# Minibinder mutations against a DUF192 domain-containing protein

A tyrosine on an early strand of the target, a DUF192 domain-containing protein from a viral metagenome, lay beneath one helix of the starting binder. The binder, 82 residues long, covered a site made of strands and loops.

Target sequence: MSAVKDGDKYTLRVGKGSRTTFQVKLAVSDEVKIRGLSGRRHMPWNEGLLFLYDSMAVQSMWMVDMMFALDIVWLNDWFEIVHITYNTPPCTTKPNCVSYDSKYKVKYAIEMNAGAAEDHGFTIGKTLYVII

Starting binder: NFFKELEKVFEEFGFEELKEILEEAKEEIKKYAKDPKDLPKIFFSLISEIQKVLGDEDKEKLEEFFERLQELLNKFVRSLNQ

Modelled complex:
Amino acid sequence: MSAVKDGDKYTLRVGKGSRTTFQVKLAVSDEVKIRGLSGRRHMPWNEGLLFLYDSMAVQSMWMVDMMFALDIVWLNDWFEIVHITYNTPPCTTKPNCVSYDSKYKVKYAIEMNAGAAEDHGFTIGKTLYVII
Amino acid sequence: NFFKELEKVFEEFGFEELKEILEEAKEEIKKYAKDPKDLPKIFFSLISEIQKVLGDEDKEKLEEFFERLQELLNKFVRSLNQ
Repeated sequence: MSAVKDGDKYTLRVGKGSRTTFQVKLAVSDEVKIRGLSGRRHMPWNEGLLFLYDSMAVQSMWMVDMMFALDIVWLNDWFEIVHITYNTPPCTTKPNCVSYDSKYKVKYAIEMNAGAAEDHGFTIGKTLYVII
Repeated sequence: NFFKELEKVFEEFGFEELKEILEEAKEEIKKYAKDPKDLPKIFFSLISEIQKVLGDEDKEKLEEFFERLQELLNKFVRSLNQ
């Protein structure tokens, strides 16, 4: 089977049986996961960056060199939402930027525009489904 | 027991084109059953391979198939964590 790679696109269904979908691009390599969305001026409202972590662990993110605020949806290894960090402002005071942690062990995270998590119905306890 | 359930899901949907993909998936899952950190990558790869073979015909059937596969894999992953 082909290996997954950075930038591969998938559609997520937000909750079993839901008609709500959300677009993601994968971040698999350490380089892309570290860079994230830093330096990016904007992103479509229905699009996010899906981080695939190597291990099930408490993970952290910071907003260094971000140009817009984010919501972060944190997922365990069966795609259940375990935590959501809302409205993380950009940070330009590296190395003093605040880190936001997942609170629980996670295998994935999705970065999206601040407000998009609520707008697309991401809520703790929902399972996301990869459909395309 | 998981592999029998996996075979049943593939048979239920009847995609003859996917026989090789099913066998490859079984081998990849066996390889990583002792080290489950790679299972999410296997799932994403599986979705991509199926899409390449079947394309977008019968989109609703494919979406149901992917949901059934993910439900089965999630059950498997939960059993490894318990």

That tyrosine, Y10, faced binder helix 3, as did the target's N-terminal M1 and S2. Helix 4 ran along target residues L128 to I131, with R13 and K16 alongside and D77 and W78 near its far end. All structures and effects of mutations were inferred from computational predictions, not measured. Each mutant was compared with the parent sequence, the best design up to that point, and its mutations were discarded unless noted.

## E63Q

E63Q ranked worse than the starting binder. In helix 4, E63 had formed a salt bridge with target R13 and rested against I131. Glutamine keeps the shape but lacks the charge, which may have mattered, although the mutant's pose was too uncertain to show its contacts.

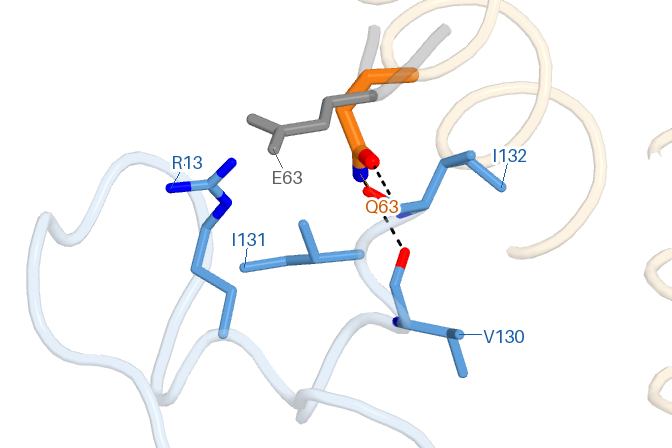
E63Q near target R13, V130, I131 and I132, with the old side chain gray, the new one orange and target residues blue. Throughout, dashed lines are the polar contacts of just the one model drawn; only those that persist from model to model count as bonds in the text.

## L46E/E63S

Predicted affinity fell with L46E/E63S. In helix 3, L46 had touched target M1, whereas the charged E46 found no lasting partner. S63 stayed against I131 and hydrogen-bonded to the I132 backbone, but gave up the R13 salt bridge. Either loss could have been responsible.

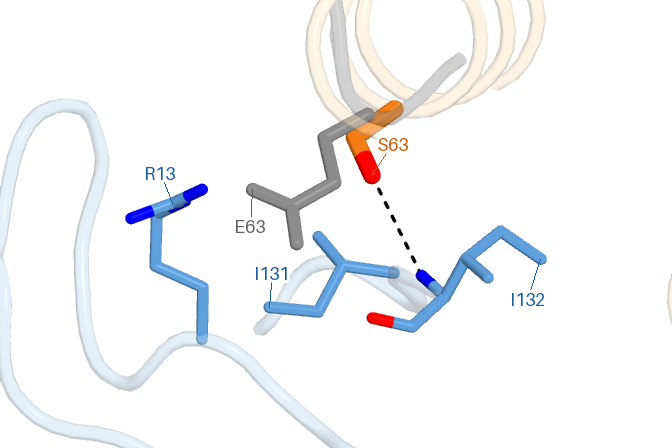
E63S beside target R13, I131 and I132.

## E49Y

E49Y was predicted to bind worse. The helix 3 glutamate had hydrogen-bonded to both the backbone and side chain of target S2. Tyrosine kept only the contact with M1, and binder K52 also lost its bond to S2. A carboxylate probably suited this polar chain end better than a ring.

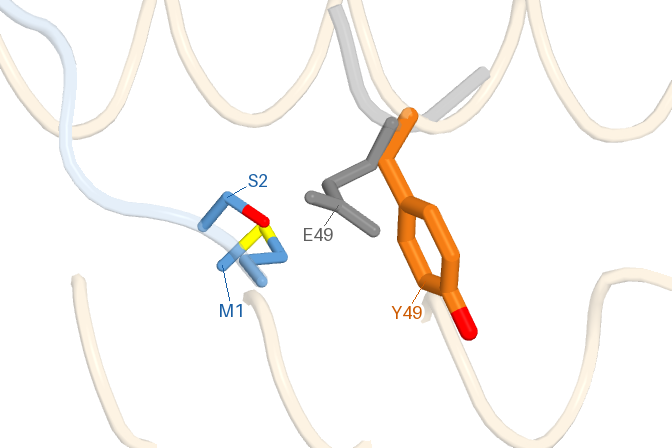
E49Y with target M1 and S2.

## I42M/F43E

The I42M/F43E mutant ranked worse. In helix 3, I42 had only grazed target M1, while F43 lay against V130. Placing a charge beside that valine was a plausible cost, but no reliable pose emerged and the two mutations were not separated.

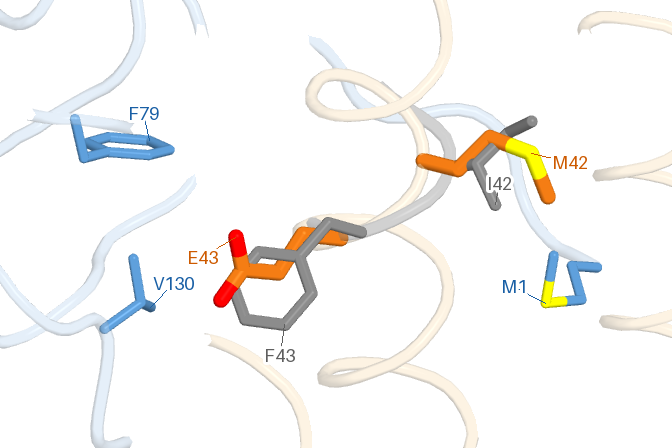
I42M/F43E laid onto the parent's pose, near target M1, F79 and V130.

## F44L

F44L was expected to enhance affinity and became the parent sequence. From helix 3, F44 had reached target Y10, L26, L50, L52, F79 and V130. Leucine retained just the Y10 packing and the bond from its own backbone to Y10, while binder K41 gained contact with L52. Fewer contacts thus accompanied a better rank, perhaps because the ring had crowded this hydrophobic patch.

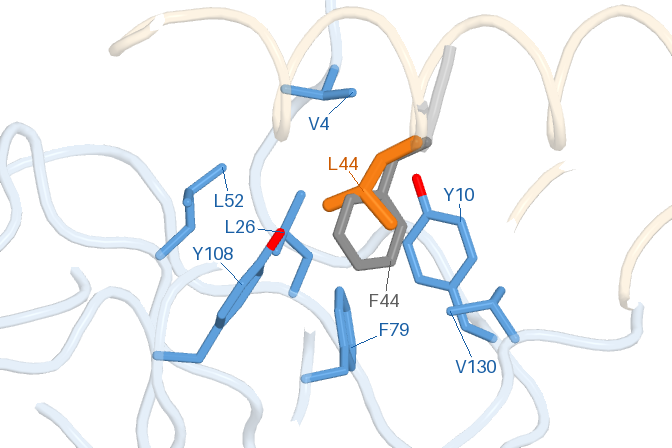
F44L among target V4, Y10, L26, L52, F79, Y108 and V130.

## S48Q/R68E

Predicted affinity rose with S48Q/R68E, and both mutations joined the parent sequence. S48 in helix 3 had hydrogen-bonded to target Y10, and the longer glutamine lay across D8 and Y10. Position 68 in helix 4 had no steady contact before or after. Q48 was the likelier contributor, though an effect of the charge reversal could not be excluded.

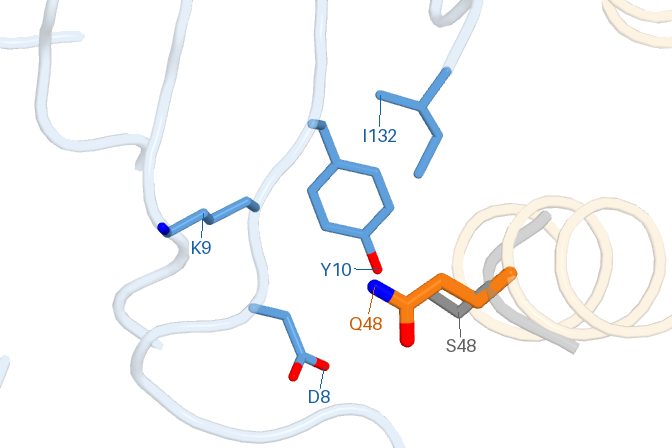
S48Q beside target D8, K9, Y10 and I132.

## L46F/F66L

L46F/F66L left the ranking about unchanged. F46 touched target M1 as leucine had, and L66 in helix 4 preserved the contacts with I131 and I132. Both swaps kept nonpolar side chains against nonpolar partners. New contacts elsewhere, including a bond from binder Q48 to the K9 backbone, brought no net gain.

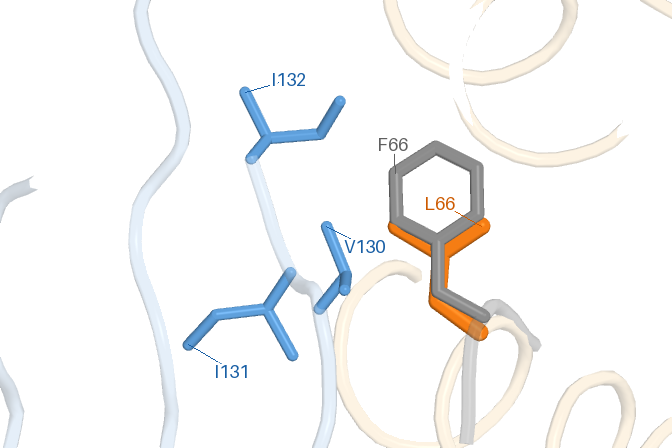
F66L against target V130, I131 and I132.

## L44W/N74W

L44W/N74W was predicted to bind far worse. W44 spread from target Y10 to V4, L50, F79, Y108 and V130 and hydrogen-bonded to Y108, but binder P40, K41 and Q48 each lost a contact. In helix 4, W74 lay against D77, W78 and F79 without asparagine's bond to the W78 backbone. Crowding, the missing bond or both may have outweighed the added packing.

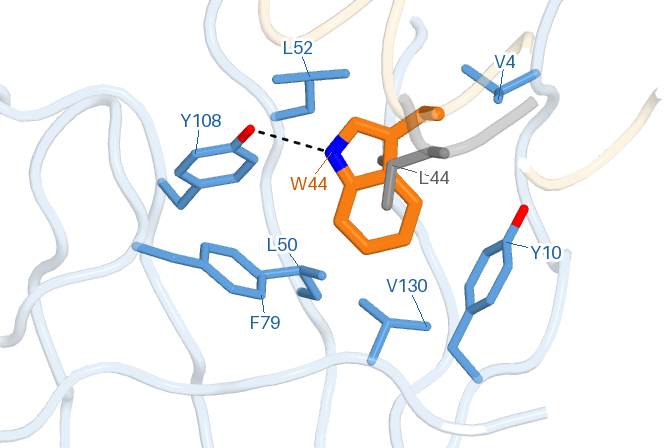
L44W among target V4, Y10, L50, L52, F79, Y108 and V130.

## F66L

On its own, F66L made little difference to predicted affinity. Leucine kept target I131 but no longer reached I132, while binder F43 and I47 picked up contacts with F79 and Y10. An aromatic ring appeared unnecessary at position 66.

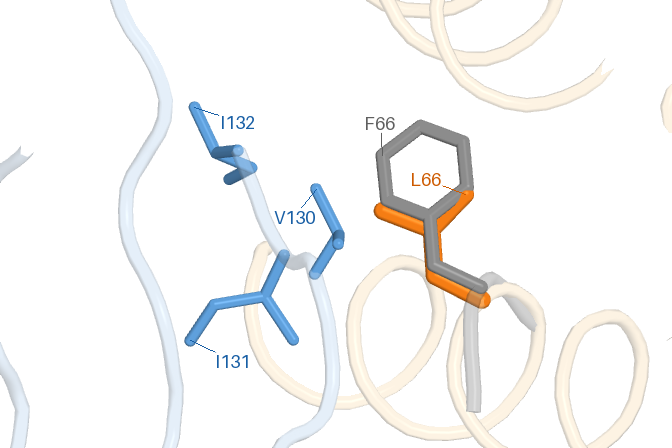
F66L alongside target V130, I131 and I132.

## E67D

E67D was expected to reduce affinity. Aspartate preserved this helix 4 position's salt bridge with target R13 and its contact with Y129, but no longer packed against the arginine. Being one carbon shorter, it may have met R13 less comfortably despite having the same charge.

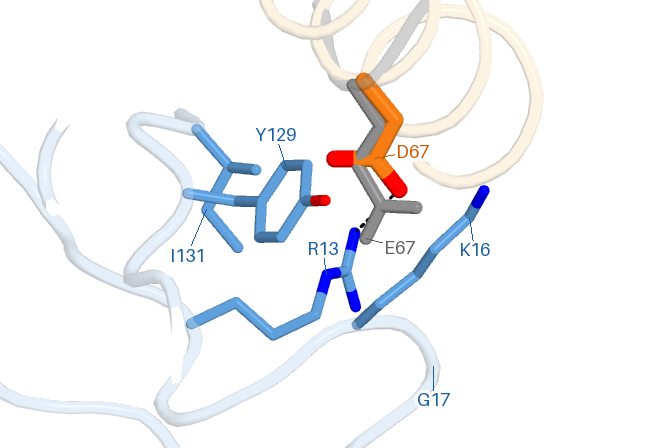
E67D near target R13, K16, G17, Y129 and I131.

## E24M/E63L

The ranking dropped with E24M/E63L. In helix 2, M24 still touched target M1 but could not reproduce glutamate's hydrogen bond to its backbone. L63 likewise kept I131 and lost the R13 salt bridge. Nonpolar contact apparently did not replace the polar interactions, though the share of each mutation was unknown.

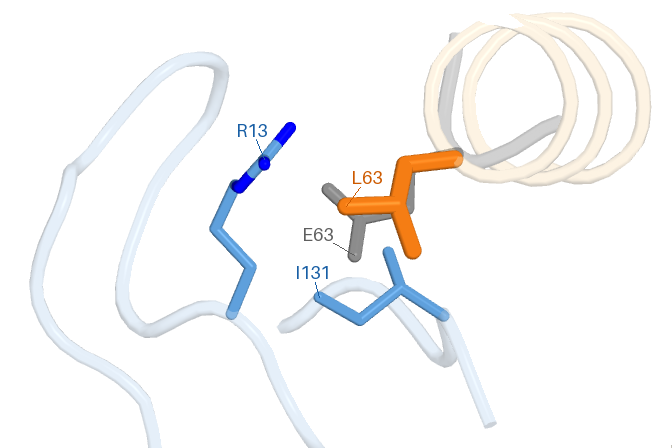
E63L beside target R13 and I131.

## N74Q

Predicted affinity fell with N74Q. Glutamine remained against target W78 but lost the hydrogen bond to its backbone, and binder V77 lost contact with D77. The extra carbon probably put the amide out of position. Tryptophan had forfeited the same bond.

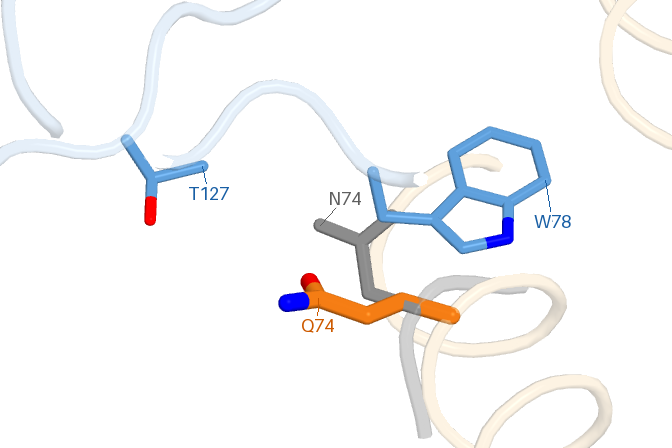
N74Q near target W78 and T127.

## E63A/R78K

E63A/R78K ranked about level with the parent sequence. A63 still touched target I131, and K78, late in helix 4, lay on W78 as arginine had. Position 63 lost its salt bridge, but binder E60 formed one with R13 instead, and E67 gained contacts with K16 and G17. This compensation may explain why alanine was tolerated when the other position 63 mutants had ranked worse.

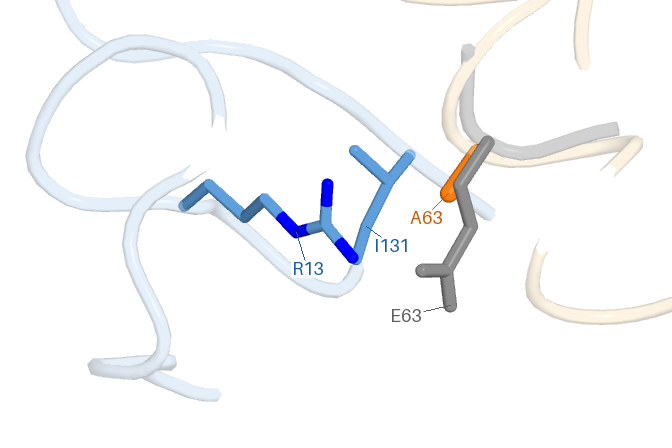
E63A with target R13 and I131.

## F66Y/Q70A

F66Y/Q70A was predicted to bind worse. Y66 retained target I131 and I132. A70, in the middle of helix 4, still touched Y129 but lost glutamine's hydrogen bonds to the backbone of L128 and V130. An amide is well suited to an exposed strand edge, so its removal was the likelier cause, although tyrosine was not tried alone.

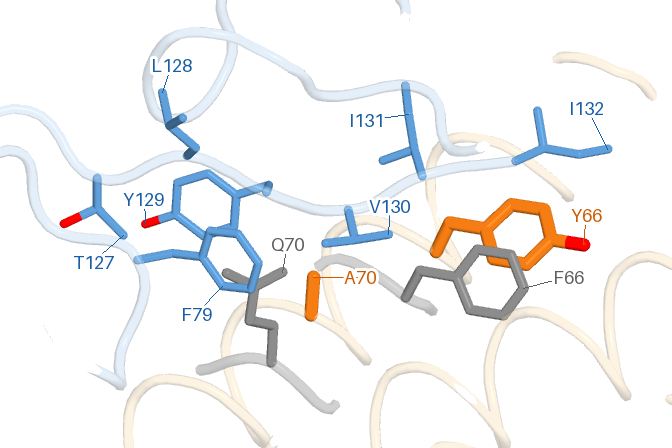
F66Y/Q70A by target F79 and the strand from T127 to I132.

## E49M

E49M ranked worse. Like tyrosine, methionine kept the contact with target M1 and lost the hydrogen bonds to S2. A flexible side chain therefore did not solve the problem, suggesting that the missing polar bonds mattered more than bulk.

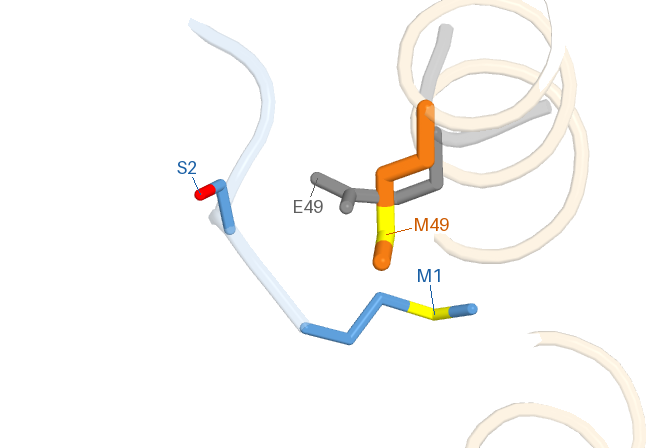
E49M next to target M1 and S2.

## I21L/E71D

I21L/E71D was predicted to bind better and became the parent sequence. L21 in helix 2 reached target M1, which isoleucine had not steadily done. In helix 4, D71 kept the K16 salt bridge and both the hydrogen bond and packing with Y129, giving up only the packing on K16. The new M1 contact or a less flexible acid could have helped, but neither mutation was isolated.

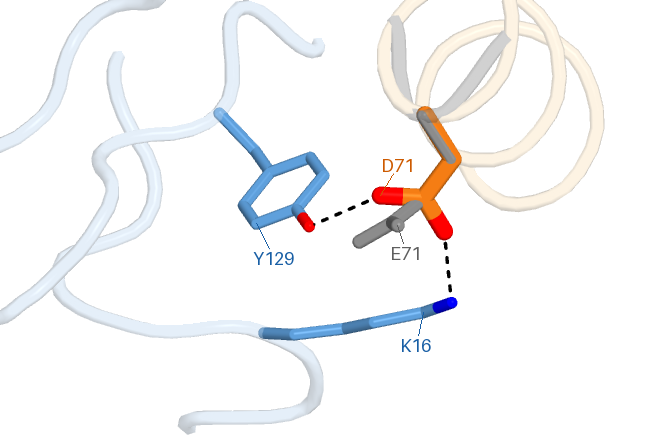
E71D beside target K16 and Y129.

## S45A/I47V

S45A/I47V was expected to reduce affinity. Without a hydroxyl, A45 lost the bond to the target S2 backbone and only brushed its surroundings. V47 kept V130 but traded I132 for Y10, and binder E24 stopped packing on M1. Trimming both helix 3 side chains may have loosened the fit.

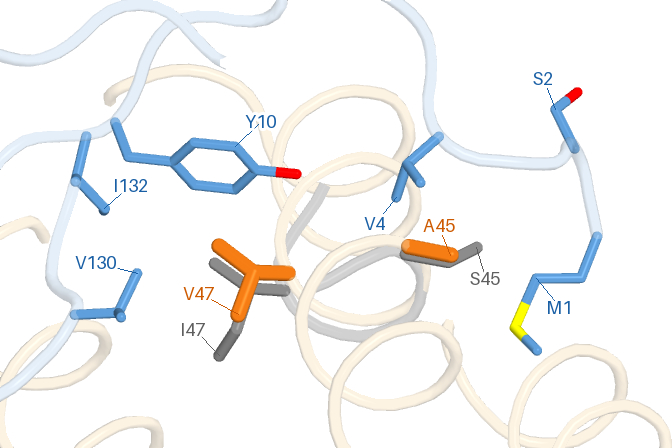
S45A/I47V among target M1, S2, V4, Y10, V130 and I132.

## L46F

Predicted affinity fell with L46F alone. Phenylalanine touched target M1 just as leucine had, so the contacts did not explain the decline. The same mutation had been neutral together with F66L, but that was in a parent lacking L21 and D71.

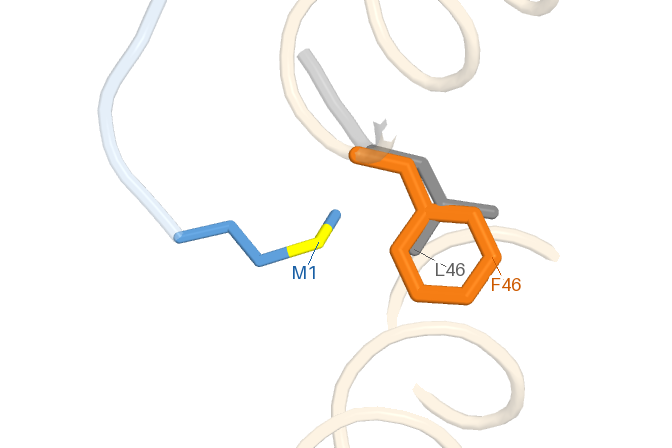
L46F against target M1.

## K41R

K41R ranked worse. Arginine kept this helix 3 position's contacts with target V4 and L52 and added a salt bridge with D54, while binder Q48 gained a bond to D8. These contacts offered no reason for the result, and showed that an extra ion pair need not raise predicted affinity.

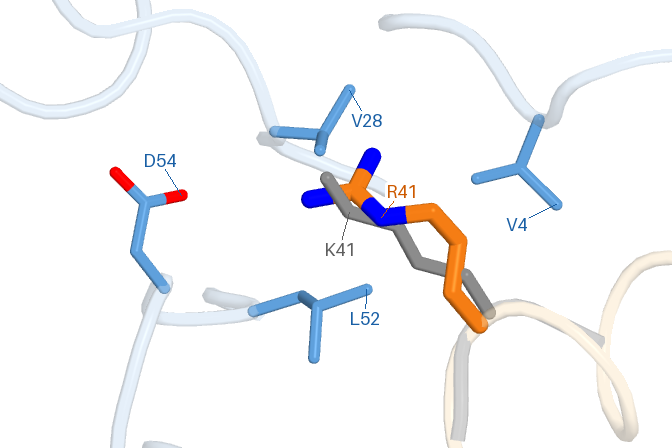
K41R near target V4, V28, L52 and D54.

## What the target wants from a binder

The best design carried I21L/F44L/S48Q/R68E/E71D. It ranked far better than the starting binder, and its interface was predicted with confidence.

Final binder: NFFKELEKVFEEFGFEELKELLEEAKEEIKKYAKDPKDLPKIFLSLIQEIQKVLGDEDKEKLEEFFEELQDLLNKFVRSLNQ

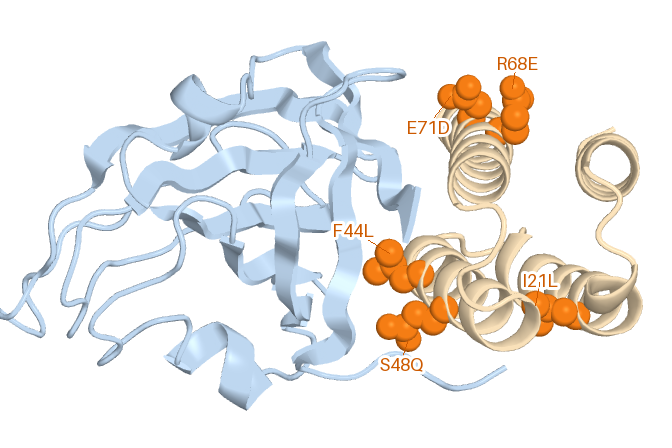
The whole final complex, with the target pale blue, the binder pale orange and side chains that differ from the start as orange spheres.

Along helix 3, the predictions favored leucine over an aromatic residue at position 44, against target Y10 and V130. It was flanked by nonpolar F43 and I47 on V130, with Q48 bonding to Y10. At the target's N-terminus they favored leucines at 21 and 46 around M1 and hydrogen-bonding side chains at 24, 45 and 49. Of these, only L46 and E49 were tested singly.

Along helix 4, they favored acids facing target R13 and K16: glutamate at 67, an acid at 63 or possibly 60, and aspartate at 71. Q70 and N74 supplied amides that reached the target backbone, while position 66 accepted either phenylalanine or leucine against I131.

The predictions argued against trading hydrogen bonds for nonpolar bulk, placing acids against M1 or V130, shortening E67, and lengthening N74. Additional contacts alone, as with the tryptophan pair and K41R, did not make a design rank better.